Tuning an antibody Fv against a bacterial helix-turn-helix protein

The surface this binder covers is built from helices, strands and a little loop, with aromatic, aliphatic and charged side chains. It belongs to a bacterial helix-turn-helix conjugative transposon-like domain-containing protein.

Target sequence: MAKDYGYPAYEKIVNASNGNEQAIKEILRFYDGYISKLCLRPFYHENGKVSMRIDEELKGEVQTELMKAMLKFEPKVK

Starting Fv: VH: QVQLVQSGAEVKKPGASVKVSCKAFGYTSGFPAMHWVRQAPGQGLEWVGWIFLVSDITNYAQKFQGRVTMTRDTSISTAYMELSRLRSDDTAVYYCARPTSSNLDKVIWGQGTMVTVSS VL: DIQMTQSPSSVSASVGDRVTIACRASESVSSYLNWYQQRPGKAPQLLIYAASSLHSGVPSRFSGSGSGTDFTLTINSLQPEDFATYYCQQDLYFPWTFGGGTKLEIK

Modelled complex:
Amino acid sequence: MAKDYGYPAYEKIVNASNGNEQAIKEILRFYDGYISKLCLRPFYHENGKVSMRIDEELKGEVQTELMKAMLKFEPKVK
Amino acid sequence: QVQLVQSGAEVKKPGASVKVSCKAFGYTSGFPAMHWVRQAPGQGLEWVGWIFLVSDITNYAQKFQGRVTMTRDTSISTAYMELSRLRSDDTAVYYCARPTSSNLDKVIWGQGTMVTVSS
Amino acid sequence: DIQMTQSPSSVSASVGDRVTIACRASESVSSYLNWYQQRPGKAPQLLIYAASSLHSGVPSRFSGSGSGTDFTLTINSLQPEDFATYYCQQDLYFPWTFGGGTKLEIK
Repeated sequence: MAKDYGYPAYEKIVNASNGNEQAIKEILRFYDGYISKLCLRPFYHENGKVSMRIDEELKGEVQTELMKAMLKFEPKVK
Repeated sequence: QVQLVQSGAEVKKPGASVKVSCKAFGYTSGFPAMHWVRQAPGQGLEWVGWIFLVSDITNYAQKFQGRVTMTRDTSISTAYMELSRLRSDDTAVYYCARPTSSNLDKVIWGQGTMVTVSS
Repeated sequence: DIQMTQSPSSVSASVGDRVTIACRASESVSSYLNWYQQRPGKAPQLLIYAASSLHSGVPSRFSGSGSGTDFTLTINSLQPEDFATYYCQQDLYFPWTFGGGTKLEIK
């Protein structure tokens, strides 16, 4: 049985911190579902129904800040 | 694995503010967001909002908009929730919770902070 | 907001019994339904996520089922340590919403 070892792997985070574009994309893709859920907002229809839609501006802000944090990441302090 | 330790219980009068802290110990690759949830005595759980731990981005439940402020201090791995203009119905245990692993739905909870608002 | 309704609000049972707790969502939450156990004075602890998946370390006597709007937590062969309050919670949308809880009392 595969164990959940904390995805994304530490080495992928290090690669992203060094500017590796593929590592950055993979980390963003890994978190896309969670980021989308954090950014859901209600949309009110004229017939009184409510549906949830992603606030794309908020999502973009979260993705941008996550990318900035990845590029500033320092290896763990011992 | 990550552990969350919250500040101690508080007793406040109506109209005051309270600031609860939540310090993280250990490592997690879970998404760096901290959720806050409260539970009034004898009642169910109520989500207050989240804060993105690497920035100032927040999202508050509409019920708390205008009264809650969530902040963080990354130098000491601590998140804060401040609730202002307290009323007696704000009496509750306040919990922080955050993702602990690559499973997007898994969170670990702090031990809770009792906030009592009484005149 | 998605309202979660639990039943029953309390149940008394004996060690060894099978207990079933129901949770209904006001709209479909697909399989985004978690079950928590909470002992008095303690934080909630995750039991089941994604409707039917056991969280690490949870005994196999716990099981979850359902999708859409109707969900069930089942405890087979009840043990003394299982007395607690149980909450369902949807995490499809924010705000997270929780059921009102089911208090399990062991005779």

Numbering runs sequentially along each chain. Binder residues are marked VH or VL, and all others belong to the target. Every structure and binding effect here is a computed estimate awaiting experimental confirmation. Each mutant is compared with the parent, the best design so far.

Problem: The starting Fv has no reliable placement on the target, so its contacts are unknown. What is the expected effect of glycine in place of VH Tyr27 and tyrosine in place of VH Gly30?

Solution: They are expected to diminish binding. The mutant cannot be placed reliably either, so contacts offer no explanation.

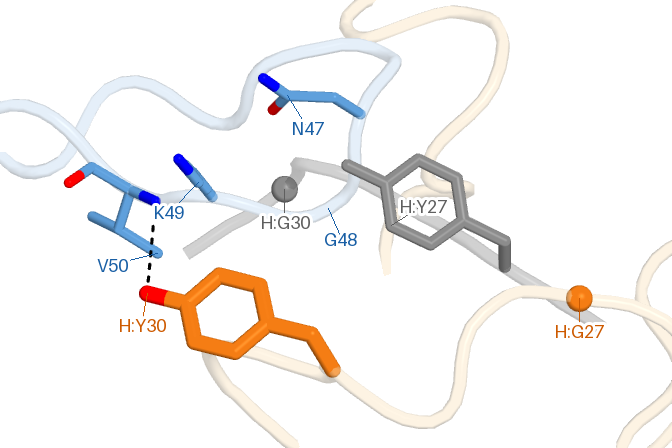
Glycine at VH 27 and tyrosine at VH 30 (orange), with the old side chains overlaid (gray), near target Asn47 to Val50 (blue). These views use one predicted model apiece and draw its polar contacts as dashes; the description keeps to bonds found in a majority of the models.

Problem: Would you expect threonine in place of both VH Pro99 and VH Asp105, CDR-H3 residues with unknown partners, to loosen the binder's hold?

Solution: Yes, the predicted hold loosens. With the binding geometry still uncertain, the cause is unclear.

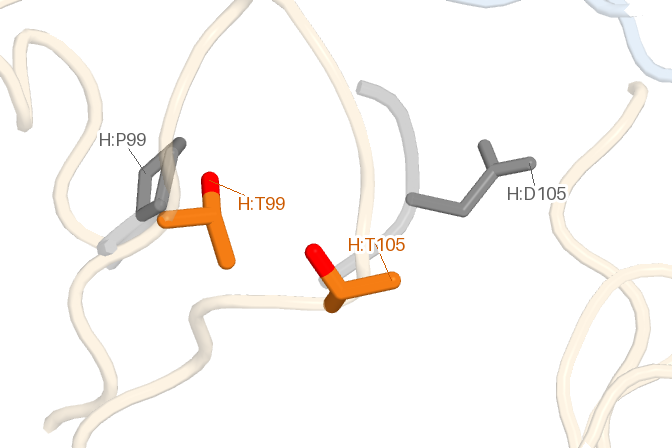
Threonines at VH 99 and VH 105, parent overlaid, with no target residue close enough to draw.

Problem: How do leucine in place of VH Phe31 and asparagine in place of VH Phe52 affect recognition? Neither ring has established contacts.

Solution: Predicted recognition suffers. Losing aromatic surface may matter, but there is no trustworthy complex to check.

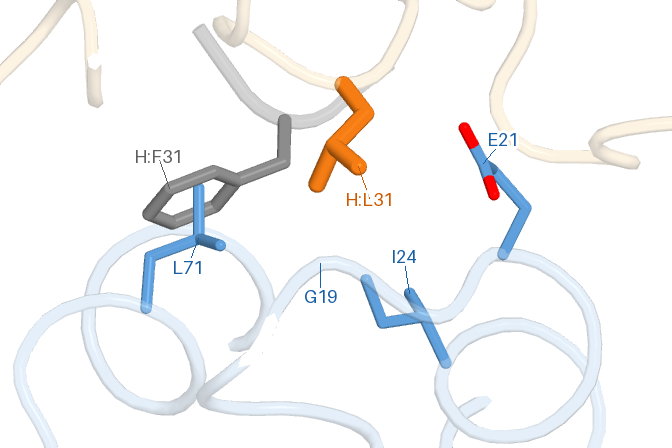
Leucine at VH 31, parent overlaid, near target Gly19, Glu21, Ile24 and Leu71.

Problem: Take glutamate in place of VH Ser101 and asparagine in place of VL Phe94, each in its chain's third CDR and without known contacts. Is this mutant tighter or looser?

Solution: Far tighter in the prediction, and it becomes the parent. The complex is now well defined. VL Asn94 hydrogen-bonds to the backbone of target Leu38 and Leu40, and its own backbone pairs with that of Leu40. VH Glu101 only grazes target Tyr7 and Tyr31. Anchoring an exposed strand edge plausibly helps, though neither mutation is tested alone.

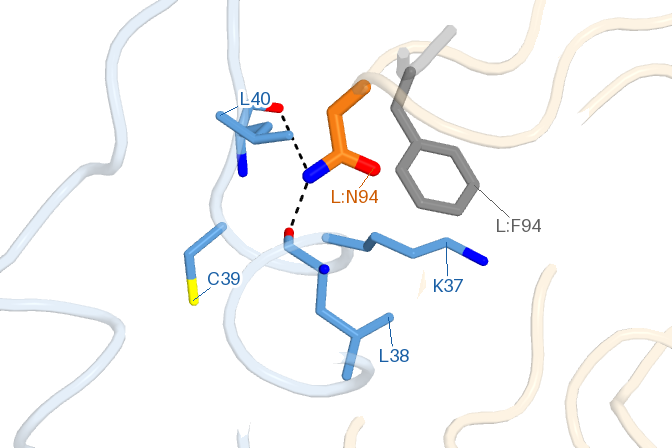
Asparagine at VL 94 beside target Lys37 to Leu40.

Problem: VH Phe52, in CDR-H2, rests on target Val62, Glu65 and Leu66. Is tyrosine in its place an improvement or a regression?

Solution: A large predicted regression, leaving no dependable placement. The only addition is a hydroxyl, which may be crowded or lack a partner on this largely nonpolar helix face.

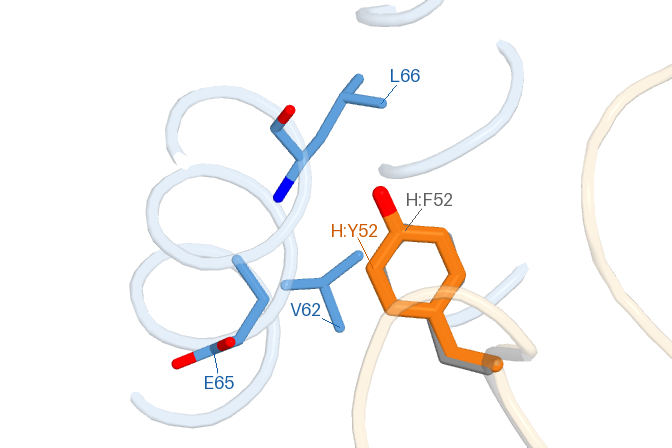
Tyrosine at VH 52, laid onto the parent's pose, with target Val62, Glu65 and Leu66.

Problem: VH Pro32, in CDR-H1, just brushes target Tyr31 and Tyr34. What should valine in its place do to binding?

Solution: It is expected to enhance binding and is carried forward. Valine sits against target Tyr34, perhaps because its branched side chain and freer backbone fit the ring better.

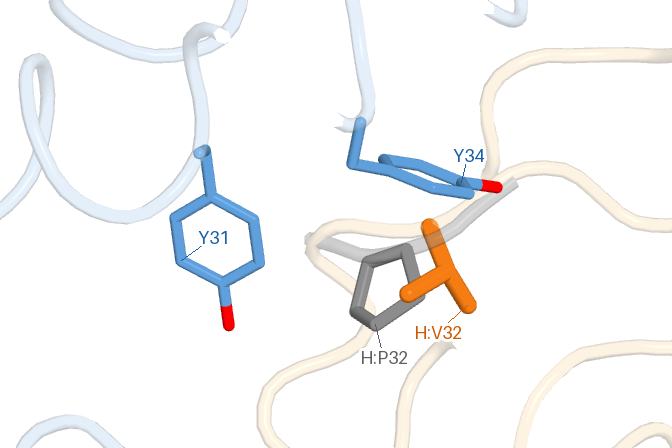
Valine at VH 32 with target Tyr31 and Tyr34.

Problem: In this parent, VL Asn94 hydrogen-bonds to the backbone of target Leu38 and pairs backbones with Leu40. Would leucine in its place loosen the hold?

Solution: No, the modelled hold is about the same, and asparagine stays. Leucine keeps the backbone pairing and leans on target Leu38, while VL Leu92 loses contact with target Lys37. Nonpolar contact may offset the lost hydrogen bond.

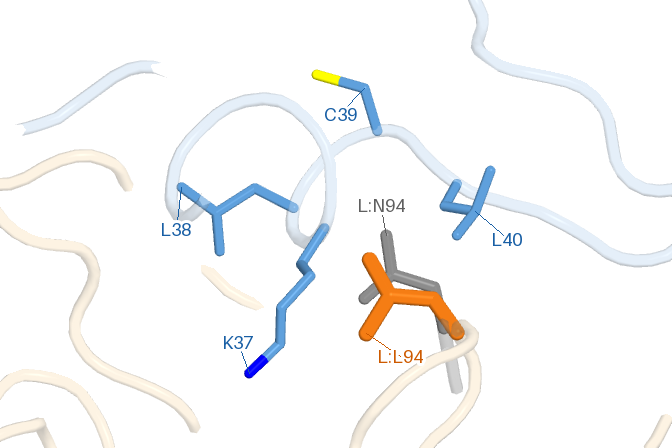
Leucine at VL 94 beside target Lys37 to Leu40.

Problem: In CDR-H2, VH Trp50 lies against target Leu38 and Leu58 and hydrogen-bonds to the Leu38 backbone, while VH Val54 touches target Ala69. How does recognition respond to tyrosine in place of VH Trp50 and asparagine in place of VH Val54?

Solution: Computed recognition suffers greatly. Tyrosine keeps both Leu38 interactions but misses Leu58, and asparagine still meets Ala69. VH Phe52 trades target Leu66 for Leu38, and VH Ser29 gains a hydrogen bond to target Tyr31. Poorer burial of the target's leucines probably outweighs that gain, though either mutation could be responsible.

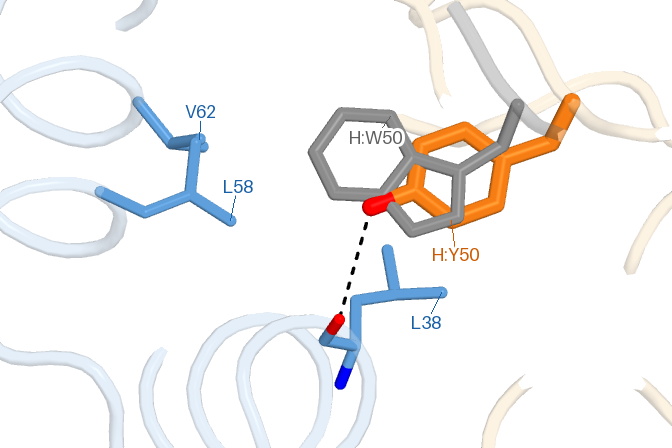
Tyrosine at VH 50 with target Leu38, Leu58 and Val62.

Problem: VH Pro99 contacts target Tyr34, and VL Tyr32, in CDR-L1, contacts target Lys37. With leucine in place of VH Pro99 and arginine in place of VL Tyr32, is binding tighter or looser?

Solution: Far looser as modelled, and the Fv docks differently. Leucine meets target Asn18 and Asn20 and pairs backbones with Glu21. Arginine forms a salt bridge with target Glu11, touches Val14 and hydrogen-bonds to Asn15. Repulsion from Lys37 or a reshaped CDR-H3 may disfavor the earlier arrangement.

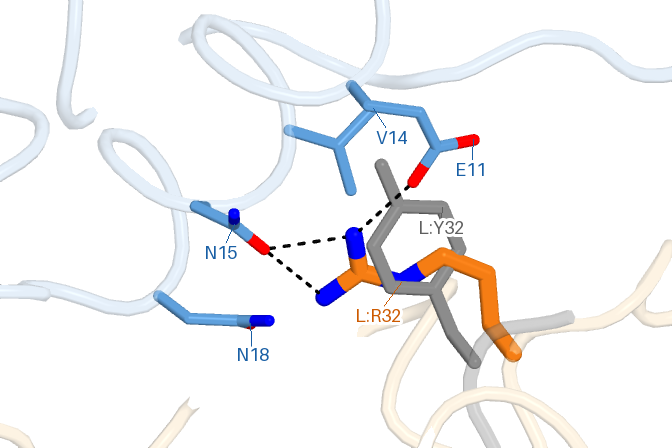
Arginine at VL 32, parent overlaid, with target Glu11, Val14, Asn15 and Asn18.

Problem: VL Tyr32 lies along target Lys37, and VL Tyr93, in CDR-L3, covers target Leu40 and Met52. Is aspartate in place of VL Tyr32, with proline in place of VL Tyr93, an improvement or a regression?

Solution: A predicted improvement, and both mutations are kept. Aspartate forms a salt bridge with Lys37. Proline retains the tyrosine's partners and adds target Arg41 and Pro42, while VL Asn94 regains a hydrogen bond to the Leu40 backbone. Charge pairing and a stiffer loop may both contribute.

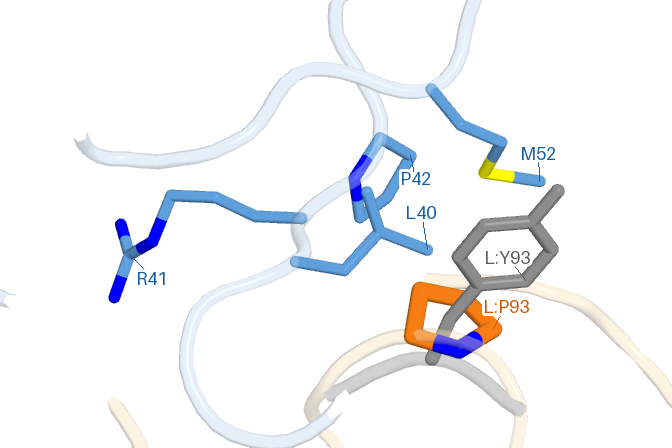
Proline at VL 93 with target Leu40, Arg41, Pro42 and Met52.

Problem: VH Glu101 now rests on target Tyr7, and VH Asp105 skims target Lys37. What is the expected effect of serine in place of VH Glu101 and tyrosine in place of VH Asp105?

Solution: They are expected to diminish binding sharply, and the placement becomes uncertain. Lost Tyr7 contact, lost negative charge and added bulk are all possible causes.

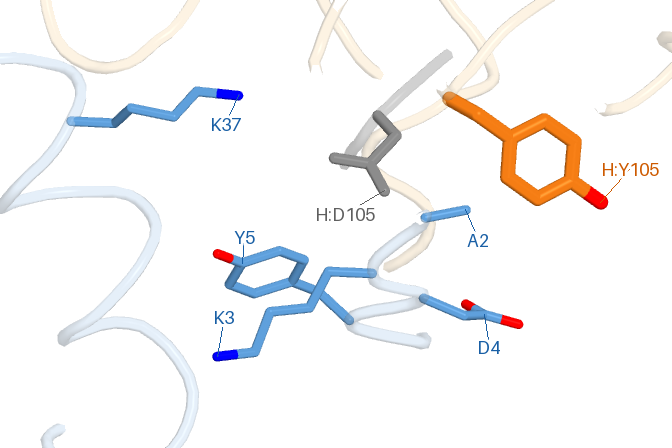
Tyrosine at VH 105, laid onto the parent's pose, near target Ala2 to Tyr5 and Lys37.

Problem: VL Leu92, in CDR-L3, touches target Lys37 and Leu40. Would glutamate in its place loosen the hold?

Solution: No, the predicted hold is essentially unchanged, and the parent stays. Glutamate keeps only the Leu40 contact and forms no salt bridge, suggesting that an acid gains little merely by being near a lysine.

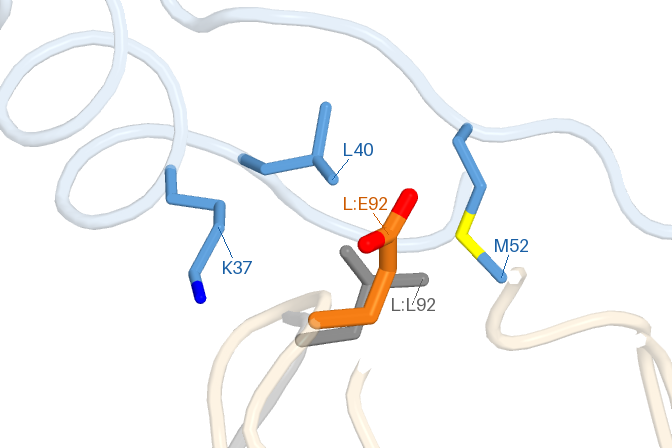
Glutamate at VL 92 with target Lys37, Leu40 and Met52.

Problem: In CDR-H2, VH Ser55 meets target Glu65, and VH Ile57 spans target Glu61, Val62 and Glu65. What happens to recognition with histidine in place of VH Ser55 and valine in place of VH Ile57?

Solution: Modelled recognition suffers badly. Histidine still touches Glu65, but valine reaches only Glu61 and Val62. Thinner coverage of the helix, or crowding by histidine, may be the cost.

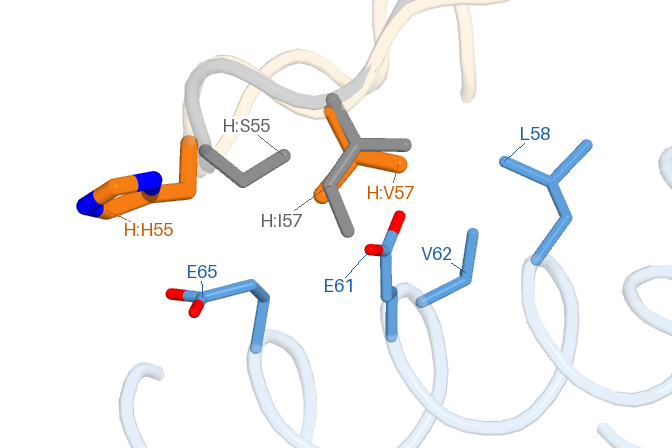
Histidine at VH 55 and valine at VH 57 with target Leu58, Glu61, Val62 and Glu65.

Problem: VL Glu27, in CDR-L1, leans on target Val50. Does histidine in its place give a tighter or a looser binder?

Solution: Neither; predicted affinity roughly matches that of the parent, which is retained. Histidine also touches Val50, although VL Leu92 loses target Lys37. The Val50 contact seems indifferent to this change of charge.

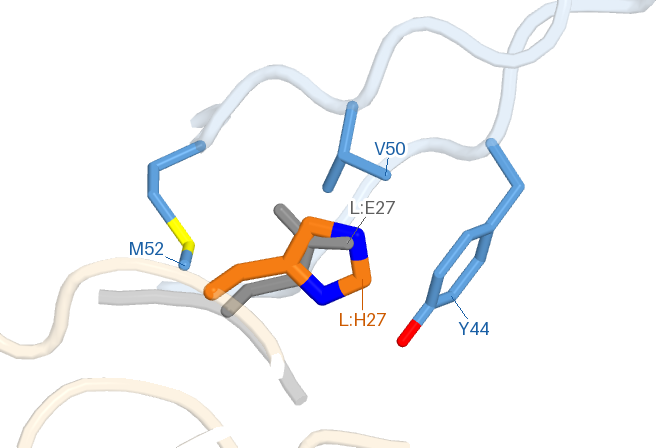
Histidine at VL 27 with target Tyr44, Val50 and Met52.

Problem: VH Ser55 contacts target Glu65, while nearby VH Asn59 scarcely reaches target Leu38 and Leu58. Is tyrosine in place of VH Ser55, with tryptophan in place of VH Asn59, an improvement or a regression?

Solution: A large computed regression. Tyrosine stays against Glu65, and tryptophan merely grazes target Leu40. The rings may be too bulky, but the contacts alone do not explain the drop.

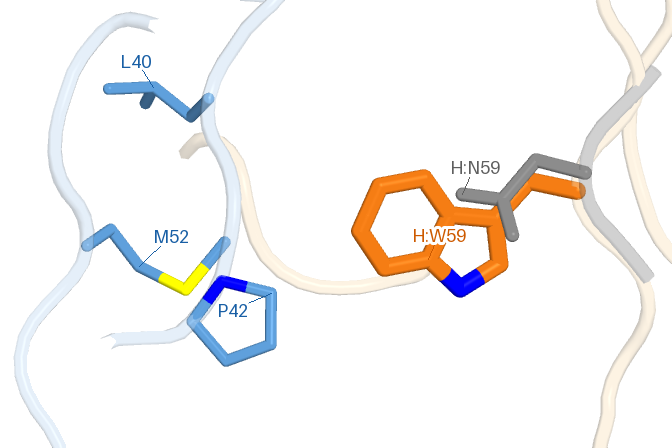
Tryptophan at VH 59, parent overlaid, near target Leu40, Pro42 and Met52.

The best design overall is predicted to bind far better than the start. It carries VH Val32, VH Glu101, VL Asp32, VL Pro93 and VL Asn94.

Final Fv: VH: QVQLVQSGAEVKKPGASVKVSCKAFGYTSGFVAMHWVRQAPGQGLEWVGWIFLVSDITNYAQKFQGRVTMTRDTSISTAYMELSRLRSDDTAVYYCARPTESNLDKVIWGQGTMVTVSS VL: DIQMTQSPSSVSASVGDRVTIACRASESVSSDLNWYQQRPGKAPQLLIYAASSLHSGVPSRFSGSGSGTDFTLTINSLQPEDFATYYCQQDLPNPWTFGGGTKLEIK

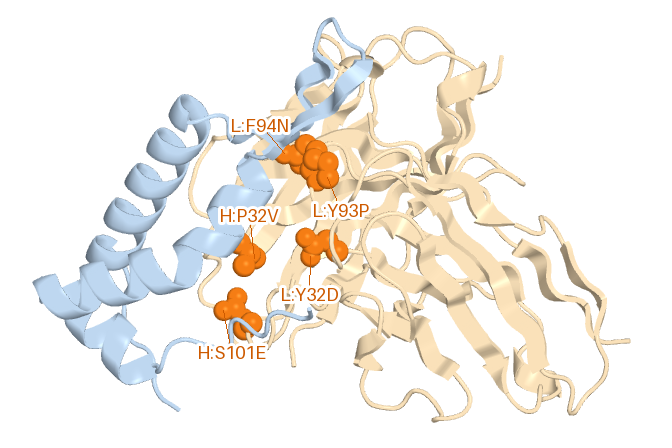
The final complex, with the target pale blue, the binder pale orange and side chains that differ from the start as orange spheres.

On the target's helices, the predictions favor nonpolar coverage. VH Trp50, Phe52 and Ile57 together cover target Leu38, Leu58, Val62 and Leu66. VH Val32, Pro99 and Leu104 surround target Tyr34, and VH Phe31 reaches target Ile13, Tyr31 and Met70. Single mutations support valine over proline at VH 32 and phenylalanine over tyrosine at VH 52.

For the light chain, they favor aspartates at VL 32 and VL 91 facing target Lys37, proline at VL 93 against the strand, and backbone pairing between VL 94 and target Leu40, which asparagine and leucine both provide. VL 27 and VL 92 tolerate the alternatives tried.

The predictions disfavor a hydroxyl on VH Phe52. On the less certain evidence of paired mutations, they also argue against smaller side chains at VH 50 and VH 57, bulky rings at VH 55 and VH 59, arginine at VL 32, and removing the acids from CDR-H3.